# Fitting a nanobody to a strand and helix of ribosomal protein L14e

A site that combines a β-strand with a neighbouring helix poses a mixed chemical problem: exposed backbone needs hydrogen-bond partners, nonpolar side chains need cover, and nearby charges must be accommodated. Here the site lies on 50S ribosomal protein L14e, and the binder is a nanobody. All structures and binding effects are model predictions, and experiments might show otherwise.

Target sequence: MMDVGRVCTKIAGRDAGKKCVITEIIDDKYVMVDGECRARRVNINHLEPLDLVLKVNKSMSKEDIISAMKEAGLKLKERKRNQKELKQNKK

Starting nanobody: QVQLQESGGGLVQPGGSLRLSCAASGLTSSKYDMGWFRQAPGKEREFVAMISSSGDRTDYADSVKGRFTISRDNGKNTVYLQMDSLKPEDTAVYYCAAARPYVVGSSNERYISSWGQGTQVTVSS

Predicted complex (target, then binder):
């Protein structure tokens, strides 16, 4: 079942494998998602729902949604801050 | 940090009633969806009931629907489980639980951030 706040894994496209949260139900085929993926409309057949619902909504920014996902215990892709800093220091 | 203390367990005859209480401390129990789980001897711990942080949404395991009622008093940082029409199969250690931040409370233990010590409920003739 797809509901607002549902955590999903994308199963198709460029973002396959990434975690996202449903922010809005559009119709019986499409939802809006945000999270590790771009904020966008997605076909529900491209989502695998997890047994986790978060208290998020469409008014929240991507950064707020990512923070909620991390605080709820999801392991998300780490940013490459340390790698970039190391490369900058070598210059 | 939420700390949870259960009370109200005991021995009761079949058909009897008990009321469990869970006192929460560590500031703001009203931030968390809260619930009860139970574990019978030799069985895995199972979901019993949950109540949303505001108290407007509840959910129950099928085995207790119509017999158990979860409620909360956020002014007292306390969650209650009223257990009526008790059966021998309700015998278990009952644990109070708080969901992780931002999580809508559910039957999935993976998303529980805090547990109480447990209180024994025994239903026997």
């Amino acid at each position: 079942m797809m509901d607002v706040g549902r955590v999903c894994t994308k199963i198709a496209g460029r973002d396959a494998g990434k975690k996202c949260v449903i922010t809005e139900i559009i119709d019986d085929k499409y939802v809006m998602v945000d999270g590790e993926c771009r904020a966008r409309r997605v076909n529900i057949n491209h989502l695998e729902p997890l047994d986790l619902v978060l208290k998020v909504n469409k008014s929240m920014s991507k950064e707020d949604i990512i923070s909620a996902m991390k605080e709820a215990g999801l392991k998300l892709k780490e940013r490459k801050r340390n790698q970039k800093e190391l490369k900058q220091n070598k210059k | 940090q939420v700390q949870l203390q259960e009370s109200g367990g005991g021995l009761v005859q079949p058909g009897g009633s008990l009321r469990l209480s869970c006192a929460a401390s560590g500031l703001t129990s009203s931030k968390y969806d809260m619930g009860w789980f139970r574990q019978a001897p030799g069985k895995e711990r199972e979901f019993v009931a949950m109540i949303s942080s505001s108290g407007d949404r509840t959910d129950y395991a099928d085995s207790v629907k119509g017999r158990f009622t979860i409620s909360r008093d956020n002014g007292k940082n306390t969650v209650y489980l009223q257990m009526d029409s008790l059966k021998p199969e309700d015998t278990a250690v009952y644990y109070c639980a708080a969901a992780r931040p931002y999580v809508v409370g559910s039957s999935n233990e993976r998303y529980i951030s805090s547990w109480g010590q447990g209180t024994q409920v025994t239903v026997s003739s």

Numbering runs sequentially along each chain, without an antibody scheme. Initially, the binder's CDR3 loop pairs its backbone with target V53 and K55 and lies against target L52 on the strand and A68, E71 and A72 on the helix. Every substitution is in the binder, in CDR3 unless noted, and is made on the incumbent, the best design so far.

## Candidate 1

With Y102→F and V104→I, predicted binding suffers. Binder Y102 rests on target A68 and E71, while V104 covers target V53, L54 and K55. Removing a hydroxyl and adding a methyl look conservative, yet the complex has no reliable placement, so contacts cannot explain the loss.

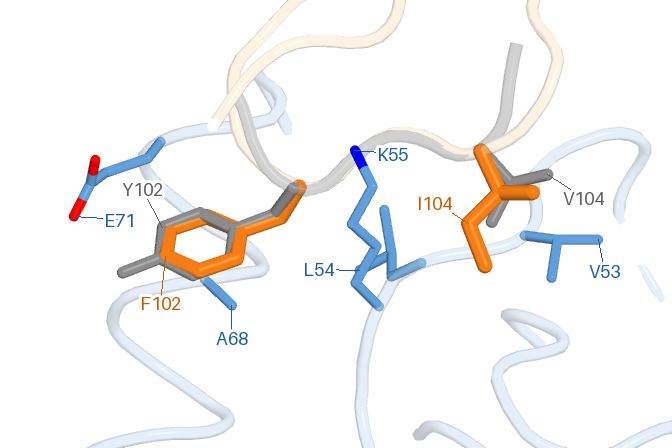
Y102→F and V104→I near target V53, L54, K55, A68 and E71, with old side chains gray, new ones orange and target residues blue. Only one of the repeated predictions is pictured each time, with dashes for its possible hydrogen bonds; a bond that most other predictions lack is treated as absent in the text.

## Candidate 2

When D33→N in CDR1 and R100→W are introduced, the modelled complex is far weaker. Binder D33 forms a salt bridge with target K55, and R100 hydrogen-bonds to the backbone of target A72. Both charges disappear together, and no trustworthy arrangement emerges to show which change matters.

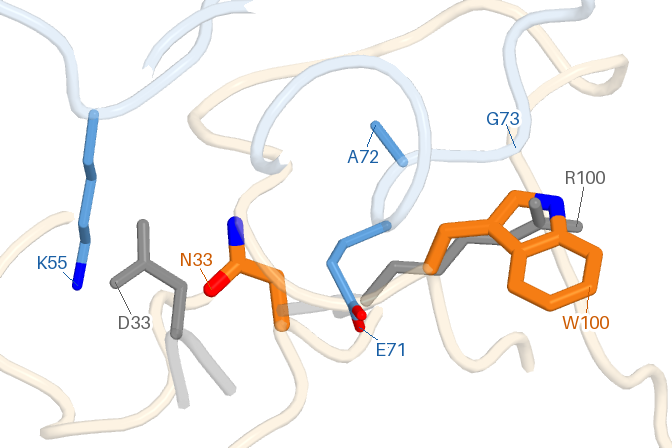
D33→N and R100→W near target K55, E71 and A72.

## Candidate 3

P101→G and Y102→D leave the binder's predicted hold much looser. Proline only grazes target E71 and A72 but may stiffen the loop, and aspartate would replace a ring with negative charge beside E71. Both explanations are conjecture, since the docking is uncertain.

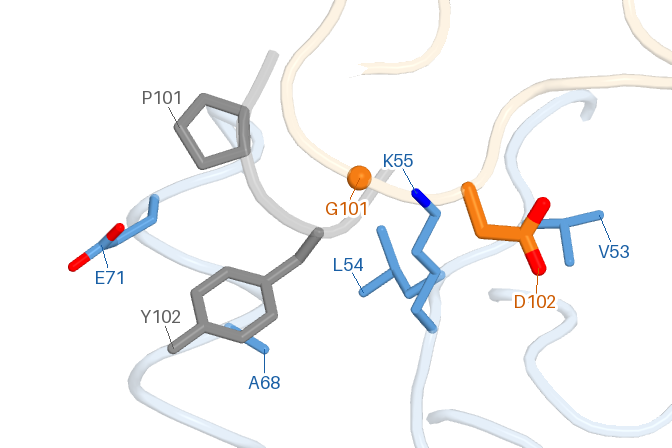
P101→G and Y102→D overlaid on the incumbent's pose, near target K55, A68 and E71.

## Candidate 4

The computed verdict on Y102→F with Y111→W is improved binding. Phenylalanine keeps the backbone bond to target K55 and the packing on A68 and E71, so those contacts need no hydroxyl. Tryptophan still covers target L52 and adds a hydrogen bond to the D51 backbone. Either could help, and both carry forward in the new incumbent.

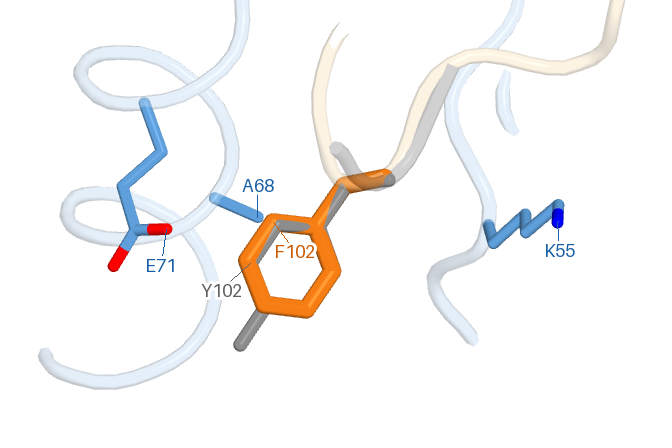
Y102→F beside target K55, A68 and E71.

## Candidate 5

As for R100→N and F102→I, predicted binding suffers badly. Asparagine trades arginine's contacts with target A72 for a bond to the E71 backbone. Isoleucine keeps phenylalanine's contacts and also reaches A72. Elsewhere, binder S53 and N108 lose hydrogen bonds to target K55 and D51, suggesting that the disturbance spreads.

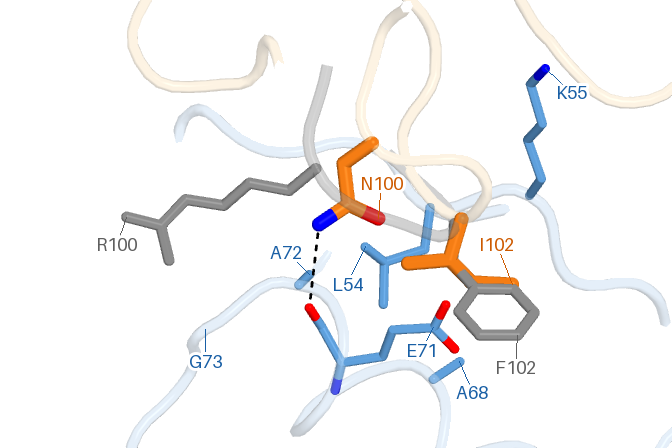
R100→N and F102→I near target A68, E71 and A72.

## Candidate 6

When F102→E and V104→M come in, the predicted complex is much weaker. Glutamate would bring like charge toward target E71, and methionine replaces a compact, branched residue lying on target V53 and L54. Without a dependable model of the complex, neither can be singled out.

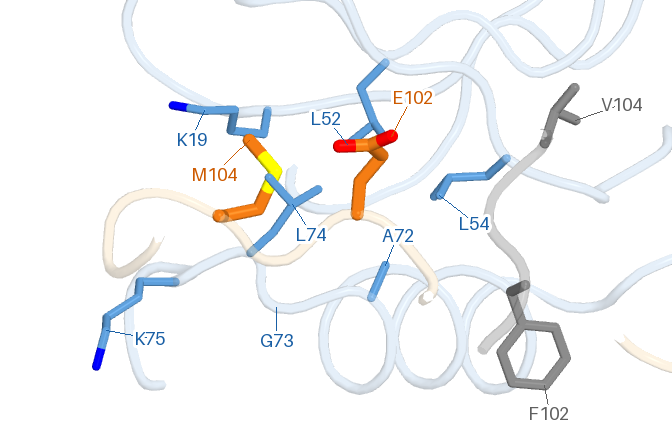
F102→E and V104→M overlaid on the incumbent's pose, with target L52, L54, A72 and L74.

## Candidate 7

R100→N and W111→Y leave the predicted hold tighter. Asparagine again exchanges target A72 for the E71 backbone. Tyrosine keeps the packing on target L52 but gives up the D51 backbone bond, which binder N108 now makes; binder S53 loses its bond to target K55. This becomes the incumbent, differing from the start by N100 and F102. Since asparagine is tolerated here, suspicion in candidate 5 shifts toward isoleucine, although position 111 also differs.

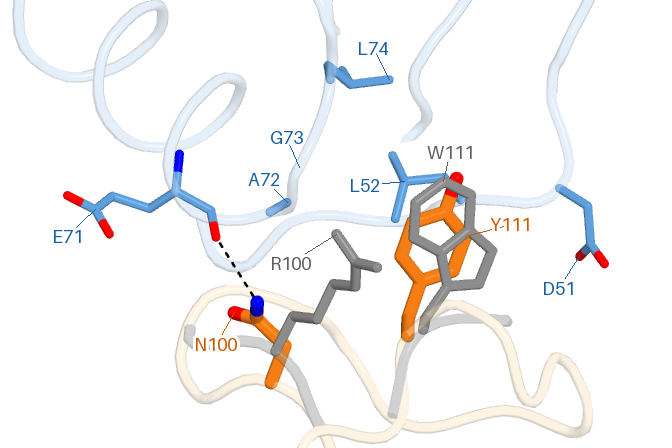
R100→N and W111→Y near target D51, L52, E71 and A72.

## Candidate 8

For F102→W with V103→D, the computed verdict is much worse binding. Binder V103 sits against target L52 and A72, nonpolar surroundings that would poorly compensate a buried carboxylate. That is a plausible cause, but the ring at 102 also grows, and the binder finds no convincing position.

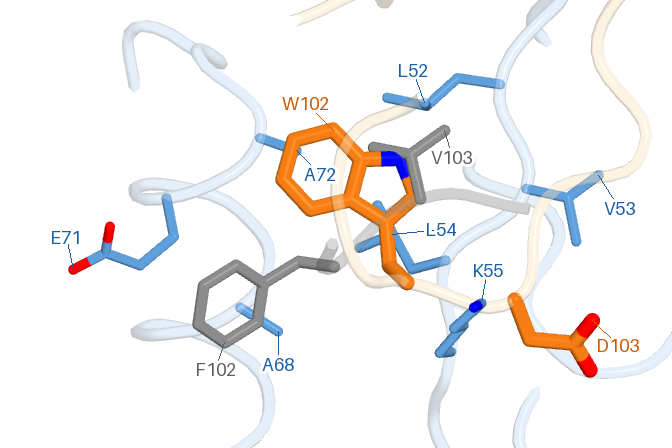
F102→W and V103→D overlaid on the incumbent's pose, near target L52, A68, E71 and A72.

## Candidate 9

On F102→Y and Y111→L, predicted binding falls sharply. Tyrosine keeps the contacts with target K55, A68 and E71, and leucine still touches L52, though binder N108 loses its bond to the target D51 backbone. A ring at 111 may support the loop better, but these small contact changes hardly explain so large a drop.

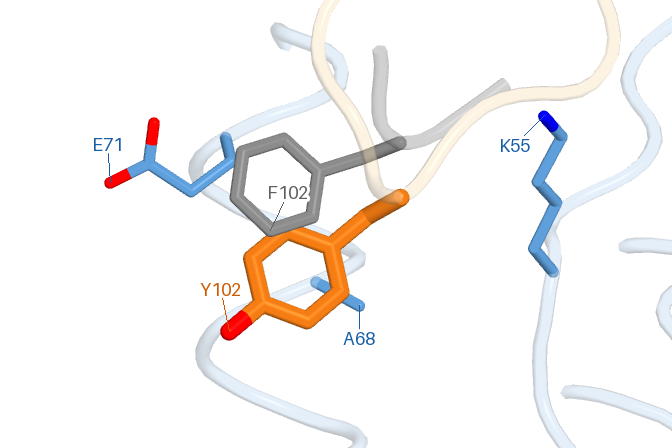
F102→Y beside target K55, A68 and E71.

## Candidate 10

When F102→L and V104→A are introduced, the modelled complex is far weaker. Both stay nonpolar but shrink, offering less surface to target A68 and E71 on the helix and V53 on the strand. Poorer packing is a reasonable guess, with no settled geometry to check it against.

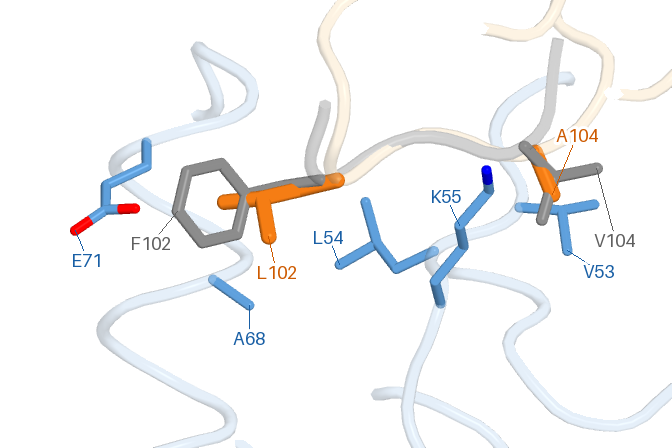
F102→L and V104→A near target V53, A68 and E71.

## Candidate 11

N100→Y and F102→W leave the expected hold much looser. Tyrosine lies on target A72, giving up asparagine's bond to the E71 backbone. Tryptophan keeps the old contacts, adds packing on target K55 and M60, and hydrogen-bonds to E71. Meanwhile binder N108 loses its bonds to target D51, so the added bulk may gain locally at the expense of the rest of the loop.

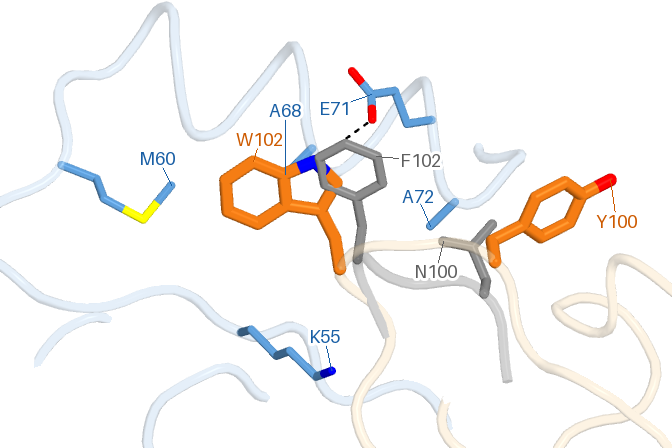
N100→Y and F102→W near target K55, M60, E71 and A72.

## Candidate 12

The predicted verdict on F102→L with N108→K is greatly worsened binding. Binder N108 hydrogen-bonds to both backbone and side chain of target D51. Lysine offers opposite charge but may be too long to reproduce that fit. Leucine again removes the ring from the helix, and the unresolved docking leaves the blame undivided.

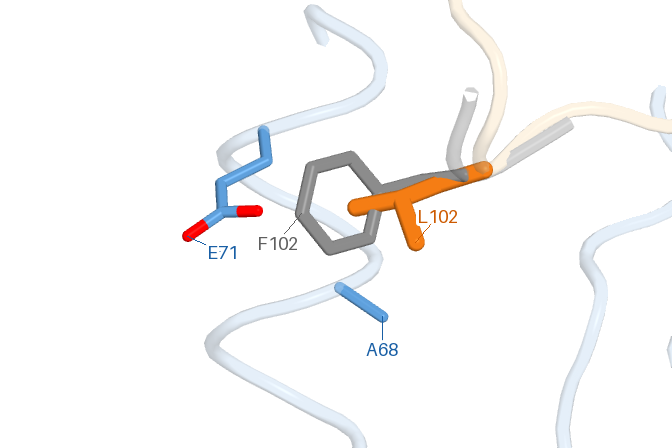
F102→L beside target A68 and E71.

## Candidate 13

With F102→D and V103→E, predicted binding suffers heavily. Adjacent acids replace the hydrophobic pair covering target L52, A68 and A72, close to E71. No credible complex results; the cost of stripping water from these charges, together with repulsion, is a likely reason.

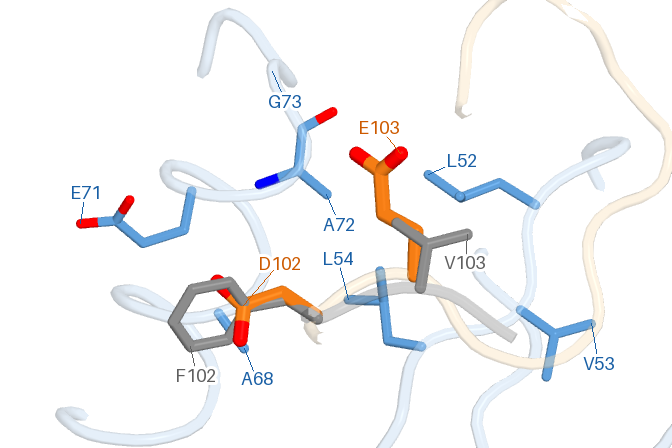
F102→D and V103→E overlaid on the incumbent's pose, near target L52, A68, E71 and A72.

## Candidate 14

When N100→R and V104→S are made, the computed complex is much weaker. Arginine lies on target A72 and G73 without asparagine's bond to E71. Serine retains the backbone bond and contact with target V53, but offers little nonpolar surface. Binder P101 gains packing on E71, while N108 loses the target D51 backbone. Lost hydrogen bonds and thinner strand coverage may both contribute.

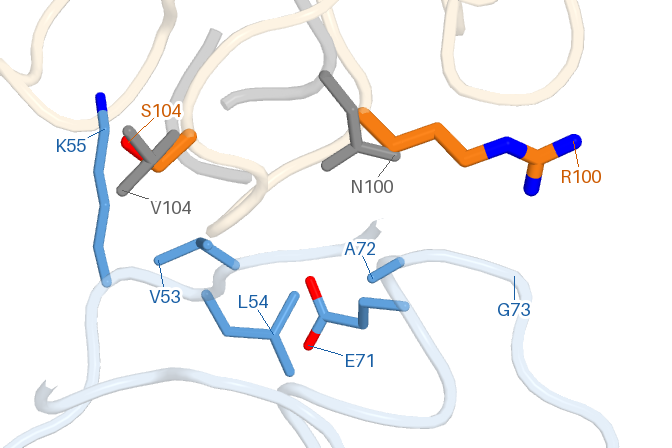
N100→R and V104→S near target V53, E71, A72 and G73.

## Candidate 15

F102→R and V104→Y leave the predicted hold looser. Arginine keeps the old contacts and adds a salt bridge to target E71, while tyrosine extends coverage from target V53 to L54 and K55. These apparent gains do not explain the decline, though an exposed salt bridge often yields little because water competes for both partners.

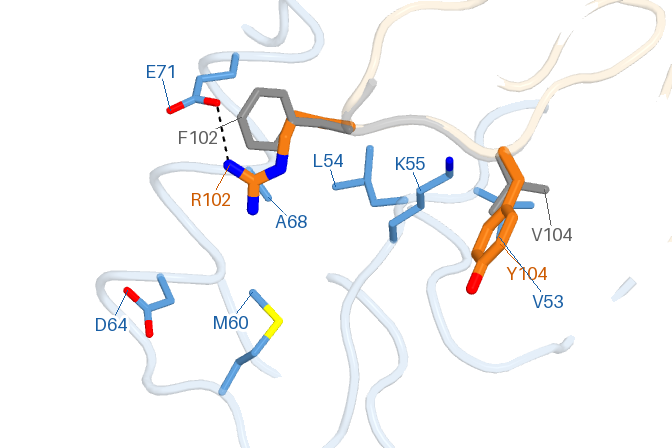
F102→R and V104→Y near target V53, L54, K55 and E71.

## Candidate 16

For S53→E in CDR2 with V104→Y, the modelled verdict is far worse binding. Binder S53 only brushes target K55, and glutamate could in principle pair with that lysine, but the docking becomes unreliable. Tyrosine fits against target V53 in candidate 15, so glutamate or the combination may be responsible.

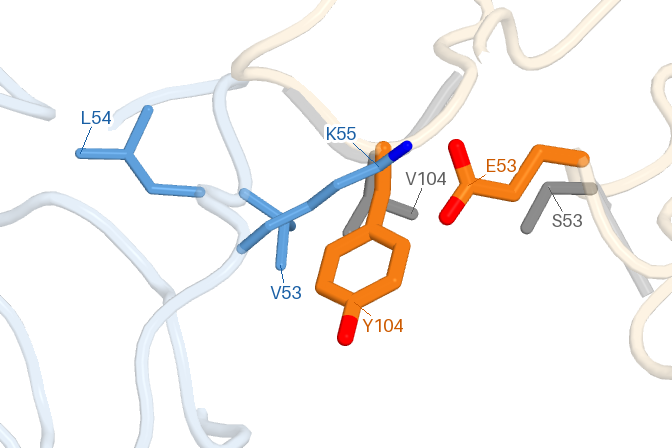
S53→E and V104→Y near target V53, L54 and K55.

## Candidate 17

On D33→S in CDR1 and V104→I, predicted binding improves. Serine abandons the salt bridge to target K55 and makes no lasting contact. Isoleucine keeps the backbone bond to target V53 and extends packing to L54 and K55. Binder R57 in CDR2 now touches V53 and forms a salt bridge with target D3, despite nearby positive R6. Binder N100 and N108 lose their bonds to target E71 and D51.

The interface appears to resettle, and neither substitution can take sole credit. Both enter the new incumbent. Isoleucine also appears in the weaker candidate 1, so its value probably depends on context.

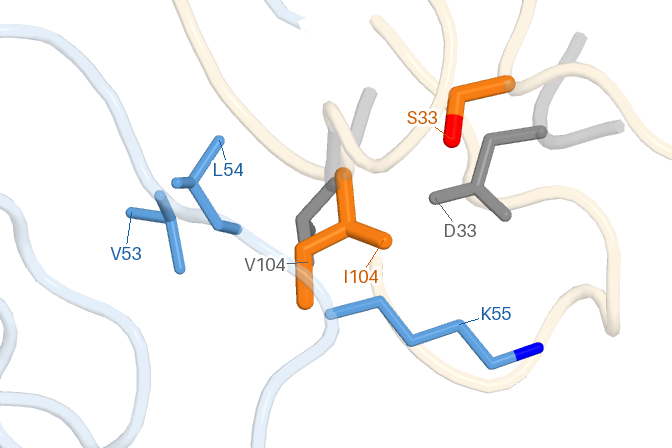
D33→S and V104→I near target V53, L54 and K55.

## Candidate 18

When V103→T and I104→H are introduced, the predicted complex is far weaker. Threonine resembles valine in shape but would bring a hydroxyl against target L52 and A72, and histidine puts a polar ring where isoleucine covers target V53, L54 and K55. Added polarity may be the trouble, though the binder's placement is too uncertain to tell.

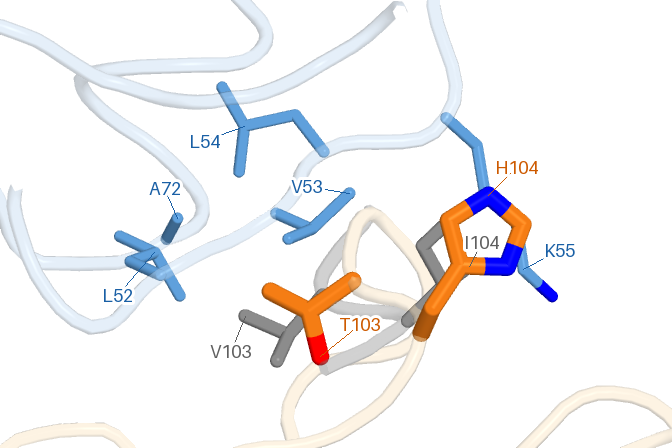
V103→T and I104→H near target L52, V53, L54, K55 and A72.

## What this target wants

The best design is candidate 17, carrying D33→S, R100→N, Y102→F and V104→I. It is predicted to bind far better than the start, with a confidently modelled interface.

Final nanobody: QVQLQESGGGLVQPGGSLRLSCAASGLTSSKYSMGWFRQAPGKEREFVAMISSSGDRTDYADSVKGRFTISRDNGKNTVYLQMDSLKPEDTAVYYCAAANPFVIGSSNERYISSWGQGTQVTVSS

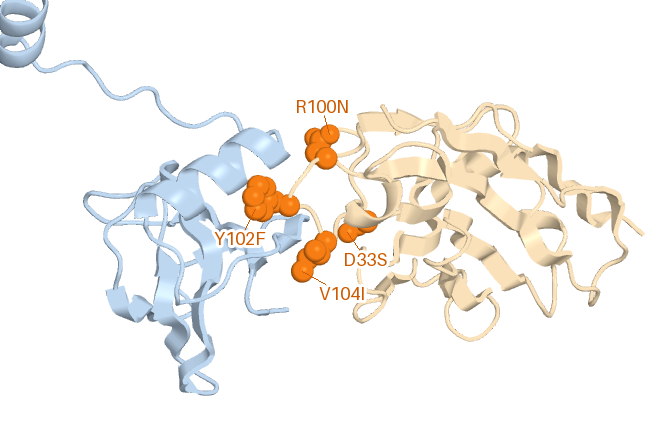
The final complex, with target pale blue, binder pale orange and side chains that differ from the start as orange spheres.

The predictions favor a CDR3 that pairs with the target strand, through backbone bonds from binder 102 to target K55 and from 104 and 105 to V53. Around these they favor hydrophobic side chains: phenylalanine at 102 on target A68 and E71, valine at 103 against L52 and A72, isoleucine or valine at 104 along the strand, and an aromatic ring at 111 over L52.

Polar groups suit the margins. In the final model, binder N100 bonds to the target A72 backbone, S106 and S107 engage target D51, and R57 pairs with target D3. The salt bridge from binder 33 appears dispensable in this setting.

The predictions disfavor acids at 102 or 103, loss of the phenyl ring at 102, and small or polar residues at 104, though each was tested alongside another substitution. They also caution against adding bulk or charge merely to gain a contact, since several candidates with new contacts are computed to bind less well.